Designing a minibinder for the flagellar protein FliS

This site on FliS from Rhodobacterales poses a problem of mixed chemistry: hydrophobic side chains lie among both acidic and basic ones. A binder has to shield the oily surfaces from water while leaving each charge either a partner or access to solvent.

Target sequence: MSLHLARQTYKRAAQTDDALPADPHAVIGVALAELHSALGTLAAAAELRRPLPPRSMTLALSSIYLLQSSLDFERGGEIATSLFQVYEYCREQVAVAFRDKGEGADGLARATEFIATLREAWQSMDARGAAG

Starting binder, 89 residues: MTFKEFKEEVLKKLDEIDTEEEFLDFMTEVFDELLKKYRDDKDKKTAVEIFKAKFKRSFKKKPSKKELKIYFYVLLLVVFGFVFPFLIK

Structure prediction before any mutation:
């Protein structure tokens, strides 16, 4: 049995400790926080014209995938579509910076600010909606 | 005015804008309109004011038309709120 499988078994056994992250709103909050942090790291590297850290690229792309795949377009309509486009912009800026760091630094910085703003609004909605 | 109607109106105007100065002027007008509409809704008014302040600090270089649309989408999401039960599966 590989170490990866053993670690996954351990995480599954600790699922009771992870029950709150199973809440869909909390999962999105974590993904937004991870995306924000990863984009900021990528933006700094691009600005310095250094190689983009592979871990930050993996975290950014994985977080974007989770965020985009979680959307309910039938019920969310134009709001879900608009949110998808913001996430797609983030993915595109990672790709631009991967090809040409000098071109991508400003786009990554803007993406970082967009995600920070969405994260704040998402957390604020949780505070208002918890009354139900 | 619905989310869709507001989105379509602003996107049409954004396609006509050629300079960063025209964009900043237009977005300032949009912010002022939203602040008037939501003057009695403290939470939405505060959200628009915070977004307006962040927006003005975001520009280091002229954004592309694609980036202008994304700025607008973020504003819409902040103002009209996330409809949590309808946004995620």
């Amino acid at each position: 049995m590989s170490l990866h499988l053993a670690r996954q078994t351990y995480k599954r056994a600790a699922q009771t400790d992870d029950a709150l992250p199973a809440d869909p709103h909390a999962v999105i909050g974590v993904a937004l926080a991870e995306l924000h942090s990863a984009l900021g790291t990528l933006a700094a590297a691009a600005e310095l014209r250094r190689p983009l850290p592979p871990r930050s690229m993996t975290l950014a792309l994985s977080s974007i995938y989770l965020l985009q795949s979680s959307l309910d377009f039938e019920r969310g309509g134009e709001i879900a579509t608009s949110l998808f486009q913001v996430y797609e912009y983030c993915r595109e800026q990672v790709a631009v910076a991967f090809r040409d760091k000098g071109e991508g630094a400003d786009g990554l910085a803007r993406a970082t600010e967009f995600i920070a703003t969405l994260r704040e609004a998402w957390q604020s909605m949780d505070a208002r909606g918890a009354a139900g | 005015m619905t989310f869709k109607e507001f989105k379509e109106e602003v996107l049409k105007k954004l396609d006509e804008i050629d300079t960063e100065e025209e964009f900043l002027d237009f977005m300032t007008e949009v912010f002022d309109e939203l602040l008037k509409k939501y003057r009695d809704d403290k939470d939405k008014k505060t959200a628009v004011e915070i977004f307006k302040a962040k927006f003005k600090r975001s520009f280091k270089k002229k954004p592309s038309k694609k980036e202008l649309k994304i700025y607008f989408y973020v504003l819409l999401l902040v103002v009209f709120g996330f409809v949590f039960p309808f946004l995620i599966k």

All structures and outcomes here are computed rather than measured, and real binding may differ. Each mutant is made from the running best and compared with it, beginning with the starting binder. Residues belong to the binder unless identified as the target's.

Do K4R, K62A, E67I and L87F make a better binder?

Prediction: No, a worse one. The mutant cannot be placed reliably, so its contacts are unknown. In the starting binder, Glu67 on helix 4 forms a salt bridge with target Arg110 and a hydrogen bond with target Tyr89. An isoleucine side chain can make neither, though the other mutations may share the blame.

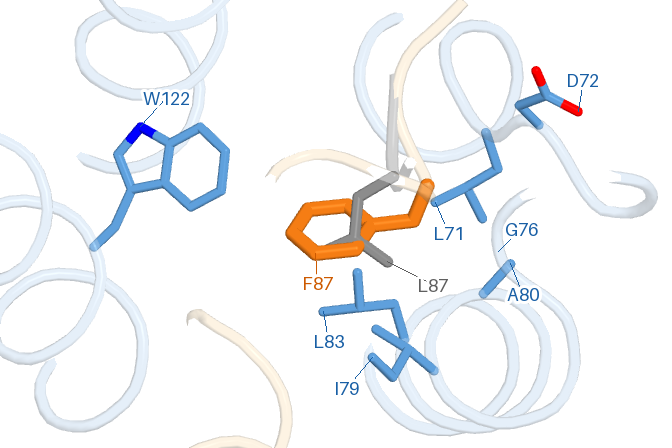
L87F near target Asp72, Ile79 and Leu83, with the old side chain gray, the new one orange and target residues blue. Only one of the repeated predictions is pictured each time, with dashes for its possible hydrogen bonds; some don't hold up in repeat predictions, and the text doesn't count them.

Are F3Y, K66A, Y71D and K89A expected to increase affinity?

Prediction: No, a decrease is expected. Tyr3 gains a hydrogen bond to target Ser82 and Asp71 a salt bridge to target Arg110, but the bridges from Lys66 to target Glu92 and Lys61 to target Asp106 disappear. Ala89 keeps its backbone bond to target Ser70 while leaving target Leu71. The losses apparently outweigh the gains.

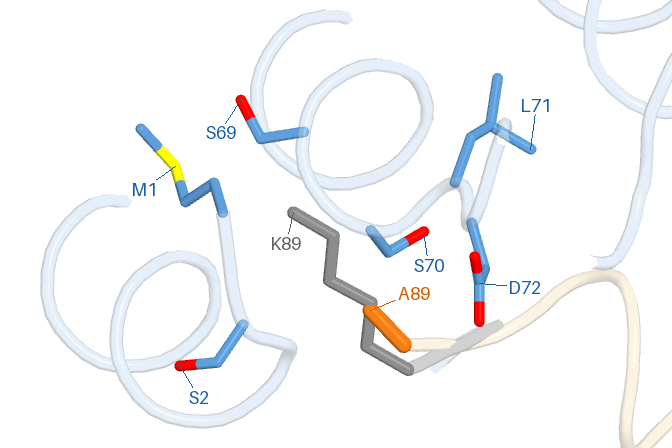
K89A near target Ser70, Leu71 and Asp72.

Does modelled binding rise after K4I, K54M, Y73P and L87F?

Prediction: No, it falls sharply, and no dependable complex emerges. Tyr73 normally rests against target Ser82 and Gln85. Proline lacks the backbone hydrogen that a helix needs, so it may distort helix 4, which supplies much of the interface.

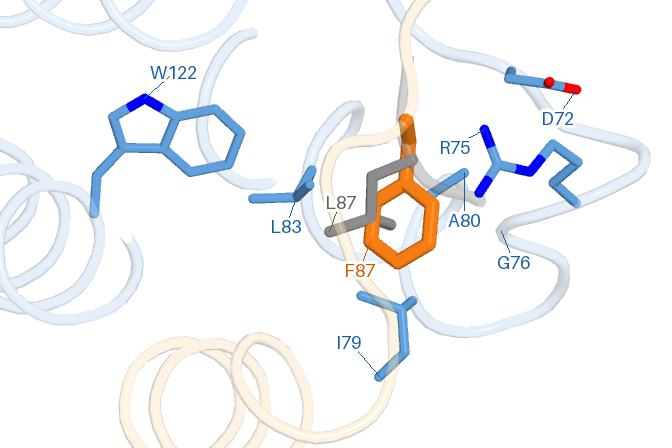
L87F near target Ile79, Ala80 and Trp122.

Do D43N and P63D improve the binder?

Prediction: Yes, greatly, and this becomes the running best. In a loop, Pro63 only grazes target Arg110, whereas Asp63 forms a salt bridge with it. On helix 3, Asn43 gives up a bridge to target Arg128. The new charge pair is a plausible source of the gain, but neither mutation is tested alone.

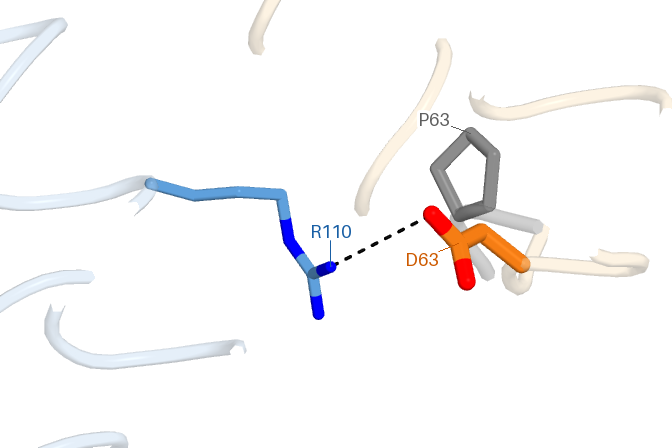
P63D beside target Arg110.

Is higher affinity expected from K7P, E8L, L77F and K89R?

Prediction: No, a large decrease is expected. Pro7 removes a salt bridge to target Glu78 and a hydrogen bond to target Ser82, and neighbouring Phe3 and Lys4 also lose contacts, suggesting a disturbed helix 1. Phe77 reaches target Ala121, Trp122 and Met125, without rescuing the mutant.

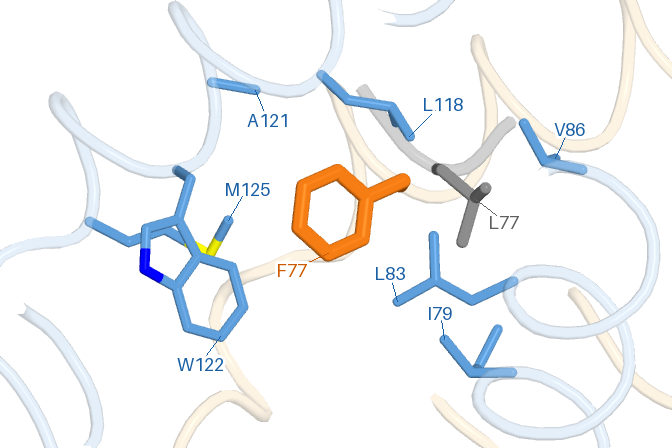
L77F among target Leu83, Leu118, Trp122 and Met125.

Does computed binding rise after E8Q, F84S, P85E and F86D?

Prediction: No, it falls steeply. In the tail after helix 4, Asp86 keeps the backbone bond to target Gly76 but loses the ring's packing against target Arg75. Ser84 still touches target His25 and Trp122, and Glu85 adds a backbone bond to target Arg75. Losing two aromatic rings probably leaves less nonpolar surface buried.

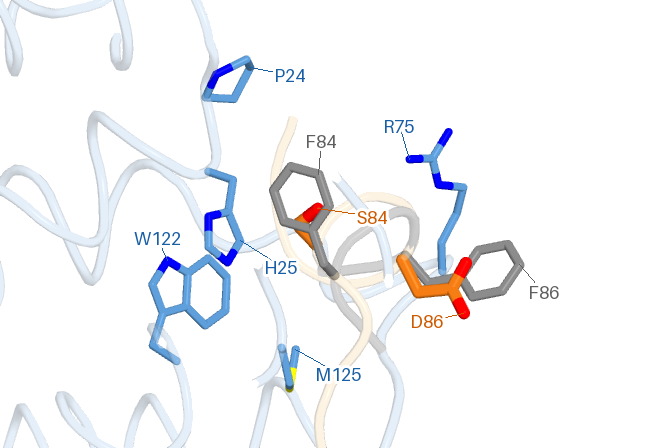
F86D and F84S near target His25, Arg75 and Trp122.

Do K7A, F59E, D63P and L87A make a better binder?

Prediction: No, a far worse one. Ala7 loses its salt bridge to target Glu78, and Pro63 the one to target Arg110. Ala87 keeps its backbone bond to target Asp72 but no longer reaches target Leu83. Several separate anchors seem to weaken at once.

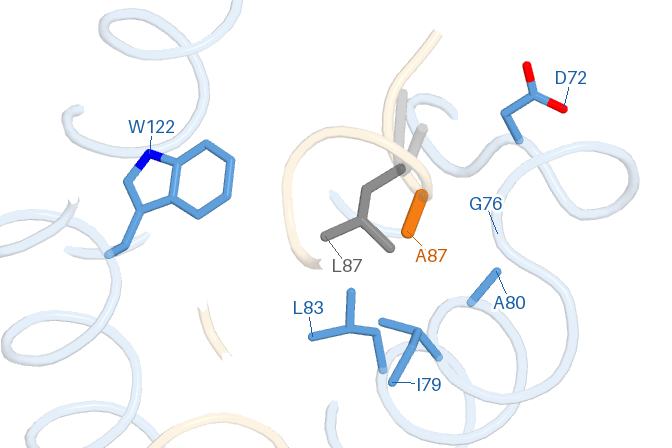
L87A near target Ile79, Ala80 and Leu83.

Are D63Q and V74E expected to increase affinity?

Prediction: No, a large drop is expected. Val74 on helix 4 sits against target Val86, Phe114 and Thr117. Glu74 loses the first of these and brings charge into a largely nonpolar patch, where shedding water is probably costly. Gln63 also forfeits the bridge to target Arg110.

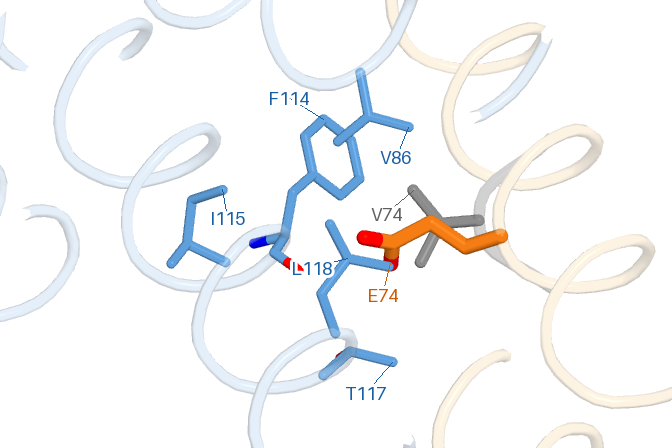
V74E facing target Val86, Phe114 and Thr117.

Does modelled binding rise after F3L, D63I, L77A and V83S?

Prediction: No, it stays about flat, and the running best stands. Ile63 lies against target Arg110 without a salt bridge, and Ala77 retains only target Leu83 among its contacts. Lys54 gains a bridge to target Glu120, which may compensate. The Asp63 charge pair thus appears dispensable in this setting.

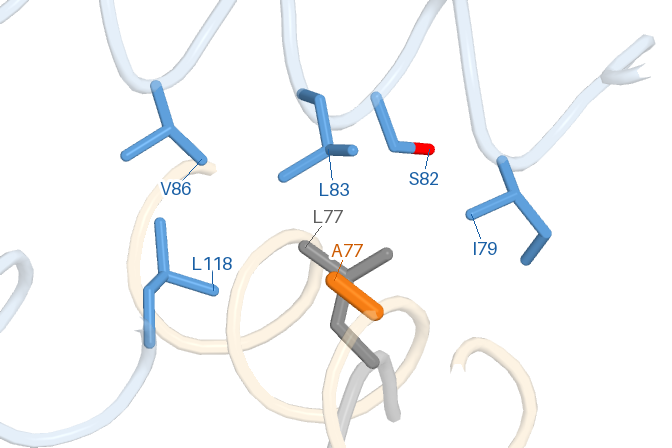
L77A near target Ile79, Leu83 and Leu118.

Do F3L, L77A, G81I and F86Y improve the binder?

Prediction: Yes, and all four enter the running best. Gly81 on helix 4 hardly meets the target, while Ile81 covers target Ala121, Trp122 and Met125. Tyr86 keeps the phenylalanine's contacts, and Lys7 adds hydrogen bonds to target Glu78 and Thr81. Since F3L and L77A also occur in the preceding, neutral mutant, the new hydrophobic packing is a likely, though unproven, cause.

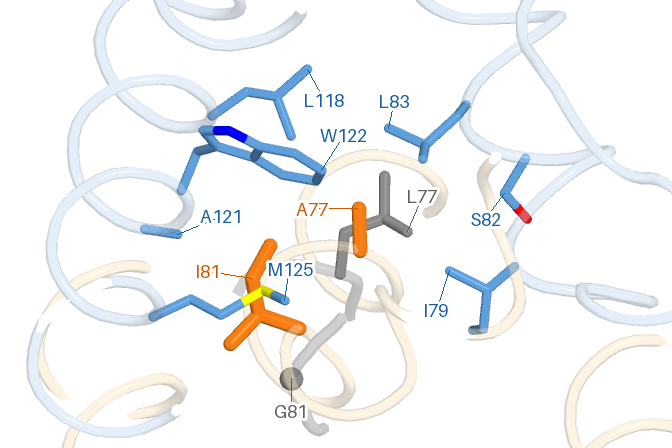
L77A and G81I near target Leu83, Ala121, Trp122 and Met125.

Is higher affinity expected from D40Y and S58D?

Prediction: No, a large decrease is expected. Neither new residue holds a contact with the target, so the cause is unclear. Ser58 lies near target Glu113, which an aspartate might repel, and elsewhere Asp63 loses its bridge to target Arg110.

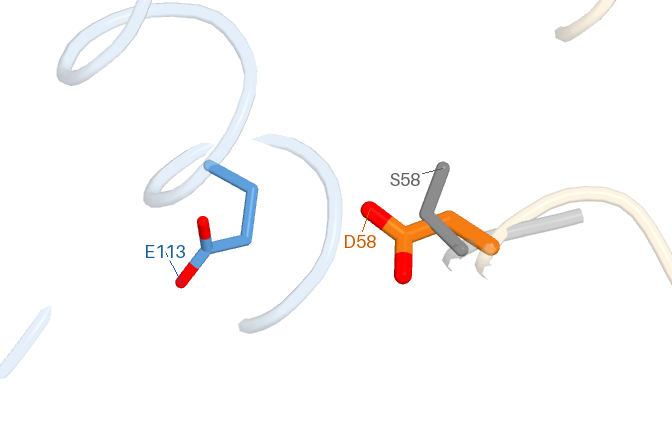
S58D beside target Glu113.

Does computed binding rise after K60F, E67A, I81L and Y86L?

Prediction: No, it falls sharply. Ala67 abandons the polar bonds to target Tyr89 and Arg110, Leu81 loses target Ala121, and Leu86 only brushes target Arg75, where tyrosine packed. Any of these losses could contribute.

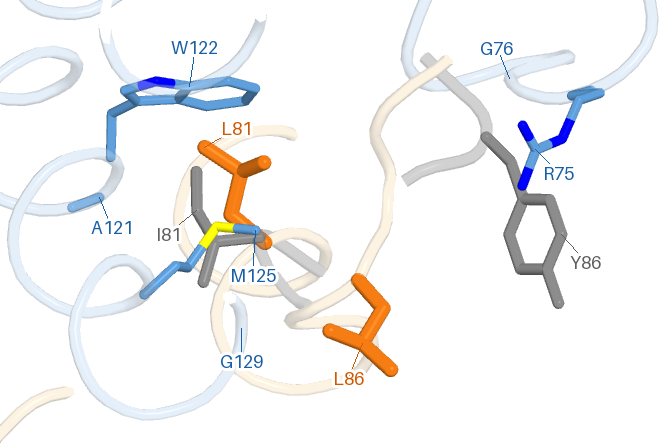
I81L and Y86L near target Arg75, Ala121 and Trp122.

Do D63P, E67F, L76I and F84L make a better binder?

Prediction: No, a worse one. Target Arg110 loses both Asp63 and Glu67 as salt bridge partners. Phe67 leans on target Arg110 and Phe114, apparently an inadequate substitute. Meanwhile, position 84 moves from target Trp122 and Met125 to target Ile79.

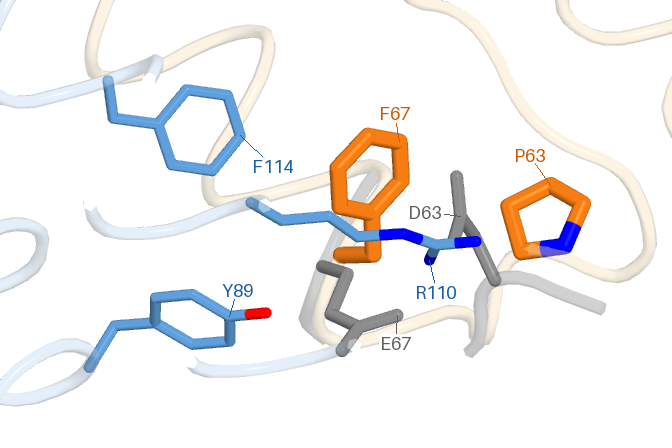
E67F and D63P near target Tyr89, Arg110 and Phe114.

Are S58H and L87V expected to increase affinity?

Prediction: No, little change is expected, and the mutant is not kept. His58 gains a hydrogen bond to target Glu113. The shorter Val87 loses target Leu83 but preserves its contacts with target Asp72, Ile79 and Ala80. The effects may each be small, or may cancel.

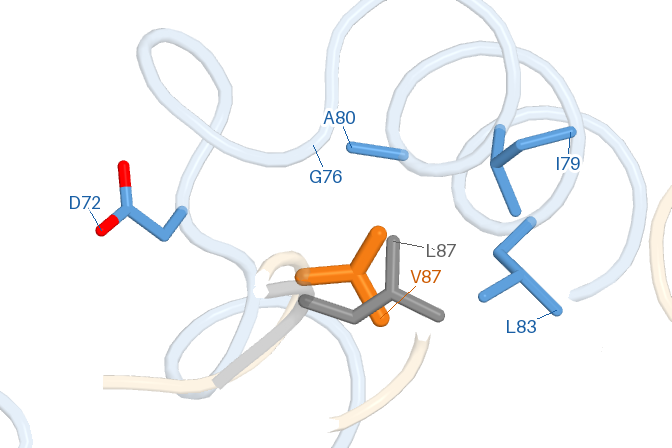
L87V near target Asp72, Ile79 and Leu83.

Does modelled binding rise after L3K and L87M?

Prediction: No, it falls steeply, leaving no trustworthy binding arrangement. In the running best, Leu3 and Leu87 both touch target Ile79, from opposite ends of the binder chain. A charged lysine and a longer, flexible methionine may spoil this shared hydrophobic contact.

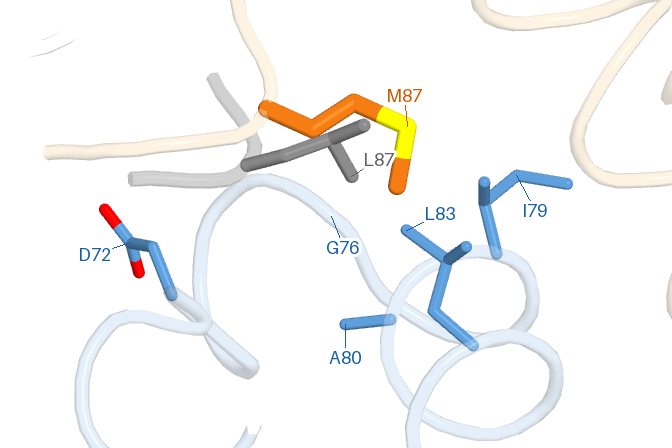
L87M near target Ile79, Ala80 and Leu83.

Do I70E and I81V improve the binder?

Prediction: No, they make it far worse, and its position becomes uncertain. Ile70 nestles against target Gln85, Val86, Tyr89 and Phe114, mostly nonpolar surroundings that probably suit glutamate poorly. Valine at 81 also offers less reach toward target Trp122 and Met125.

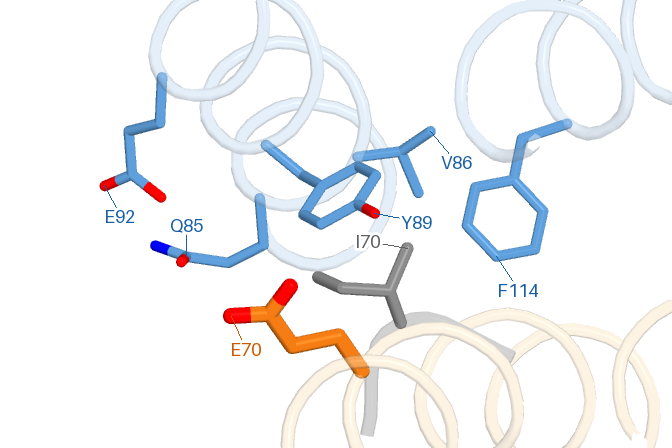
I70E, laid onto the earlier design's pose, near target Val86, Tyr89 and Phe114.

Is higher affinity expected from E67R, A77E, F84Y and Y86S?

Prediction: No, a large decrease is expected. With no reliable complex, only the old contacts offer clues. Arg67 would face the like charge of target Arg110, Glu77 would sit against hydrophobic target Leu83, and Ser86 has no ring to lay on target Arg75.

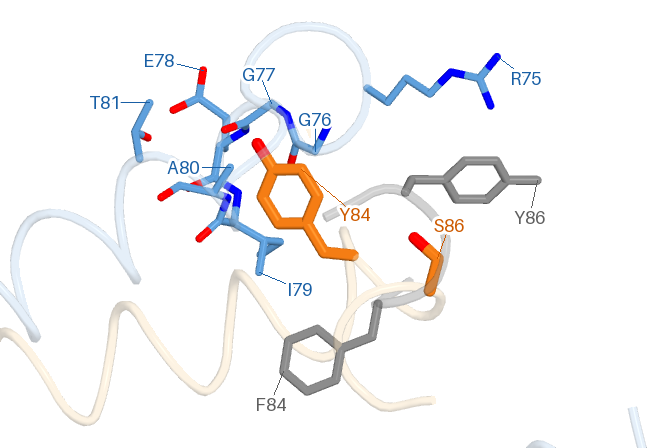
F84Y and Y86S, laid onto the earlier design's pose, near target Arg75, Gly76 and Ile79.

Does computed binding rise after F51A, Y73H, P85W and K89T?

Prediction: No, it falls sharply, and the binder shifts on the target. His73 adds a hydrogen bond to target Ser82, and Trp85 finds target Met125 and Arg128. However, Thr89 releases target Ser70, Leu71 and Asp72, and Tyr86 leaves target Arg75. The new contacts seem poor payment for a loosened tail.

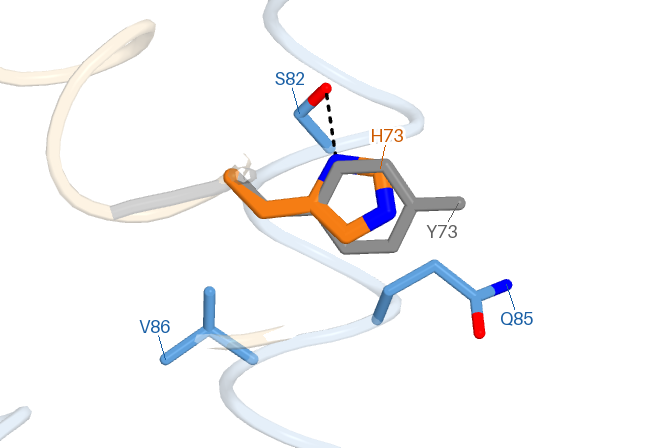
Y73H near target Ser82, Gln85 and Val86.

Do T19S, F26L, K42E and L87V make a better binder?

Prediction: Yes, and they are carried forward. Val87 keeps its backbone bond to target Asp72 and trades target Leu83 for target Gly76. The other three positions make no lasting target contact before or after. Because L87V is neutral alongside S58H, the contacts do not clearly explain this gain.

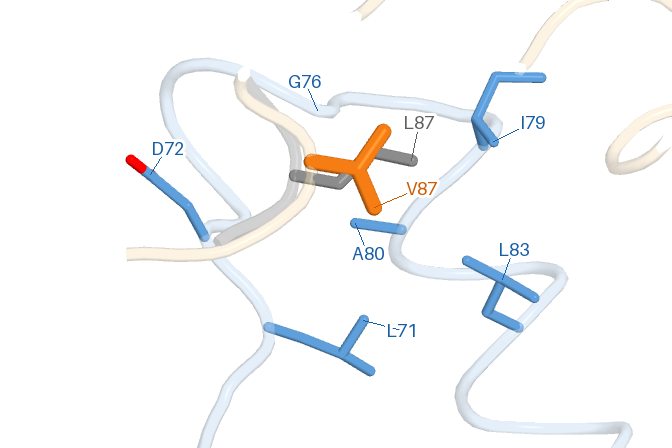
L87V near target Asp72, Gly76, Ile79 and Ala80.

This last mutant is the overall best and is predicted to bind far better than the start. It carries F3L, T19S, F26L, K42E, D43N, P63D, L77A, G81I, F86Y and L87V.

Final sequence: MTLKEFKEEVLKKLDEIDSEEEFLDLMTEVFDELLKKYRDDENKKTAVEIFKAKFKRSFKKKDSKKELKIYFYVLLAVVFIFVFPYVIK

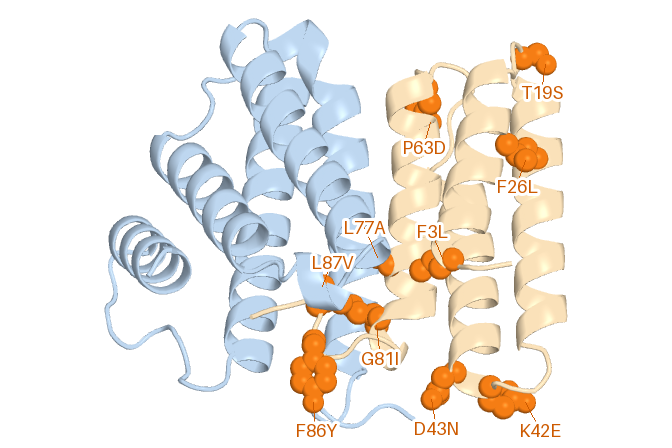
The final complex, with the target pale blue, the binder pale orange and side chains that differ from the start as orange spheres.

What does FliS want from a binder?

Because the mutations come in groups, preferences at single positions are inferences. The predictions favor an unbroken helix 4 with a hydrophobic face: Ile70 and Val74 against target Val86 and Phe114, alanine or leucine at 77 against target Leu83, and Ile81 against target Trp122 and Met125.

Around that face, they favor complementary charges. Glu67 pairs with target Arg110, and every mutant replacing it fares worse, while Asp63 seems a useful but replaceable second partner. Lys7, Lys54 and Lys66 meet target Glu78, Glu120 and Glu92, respectively. In the tail, the favored pattern is an aromatic residue at 86 beside target Arg75, valine or leucine at 87, and backbone bonds from 87 and 89 to target Asp72 and Ser70.

The predictions argue against acidic residues on the hydrophobic face, prolines within the contacting helices, and like charges facing target Arg110 or Glu113. They also disfavor mutants with lysine at 3, small polar replacements for the tail's aromatic rings, or phenylalanine, methionine or alanine at 87.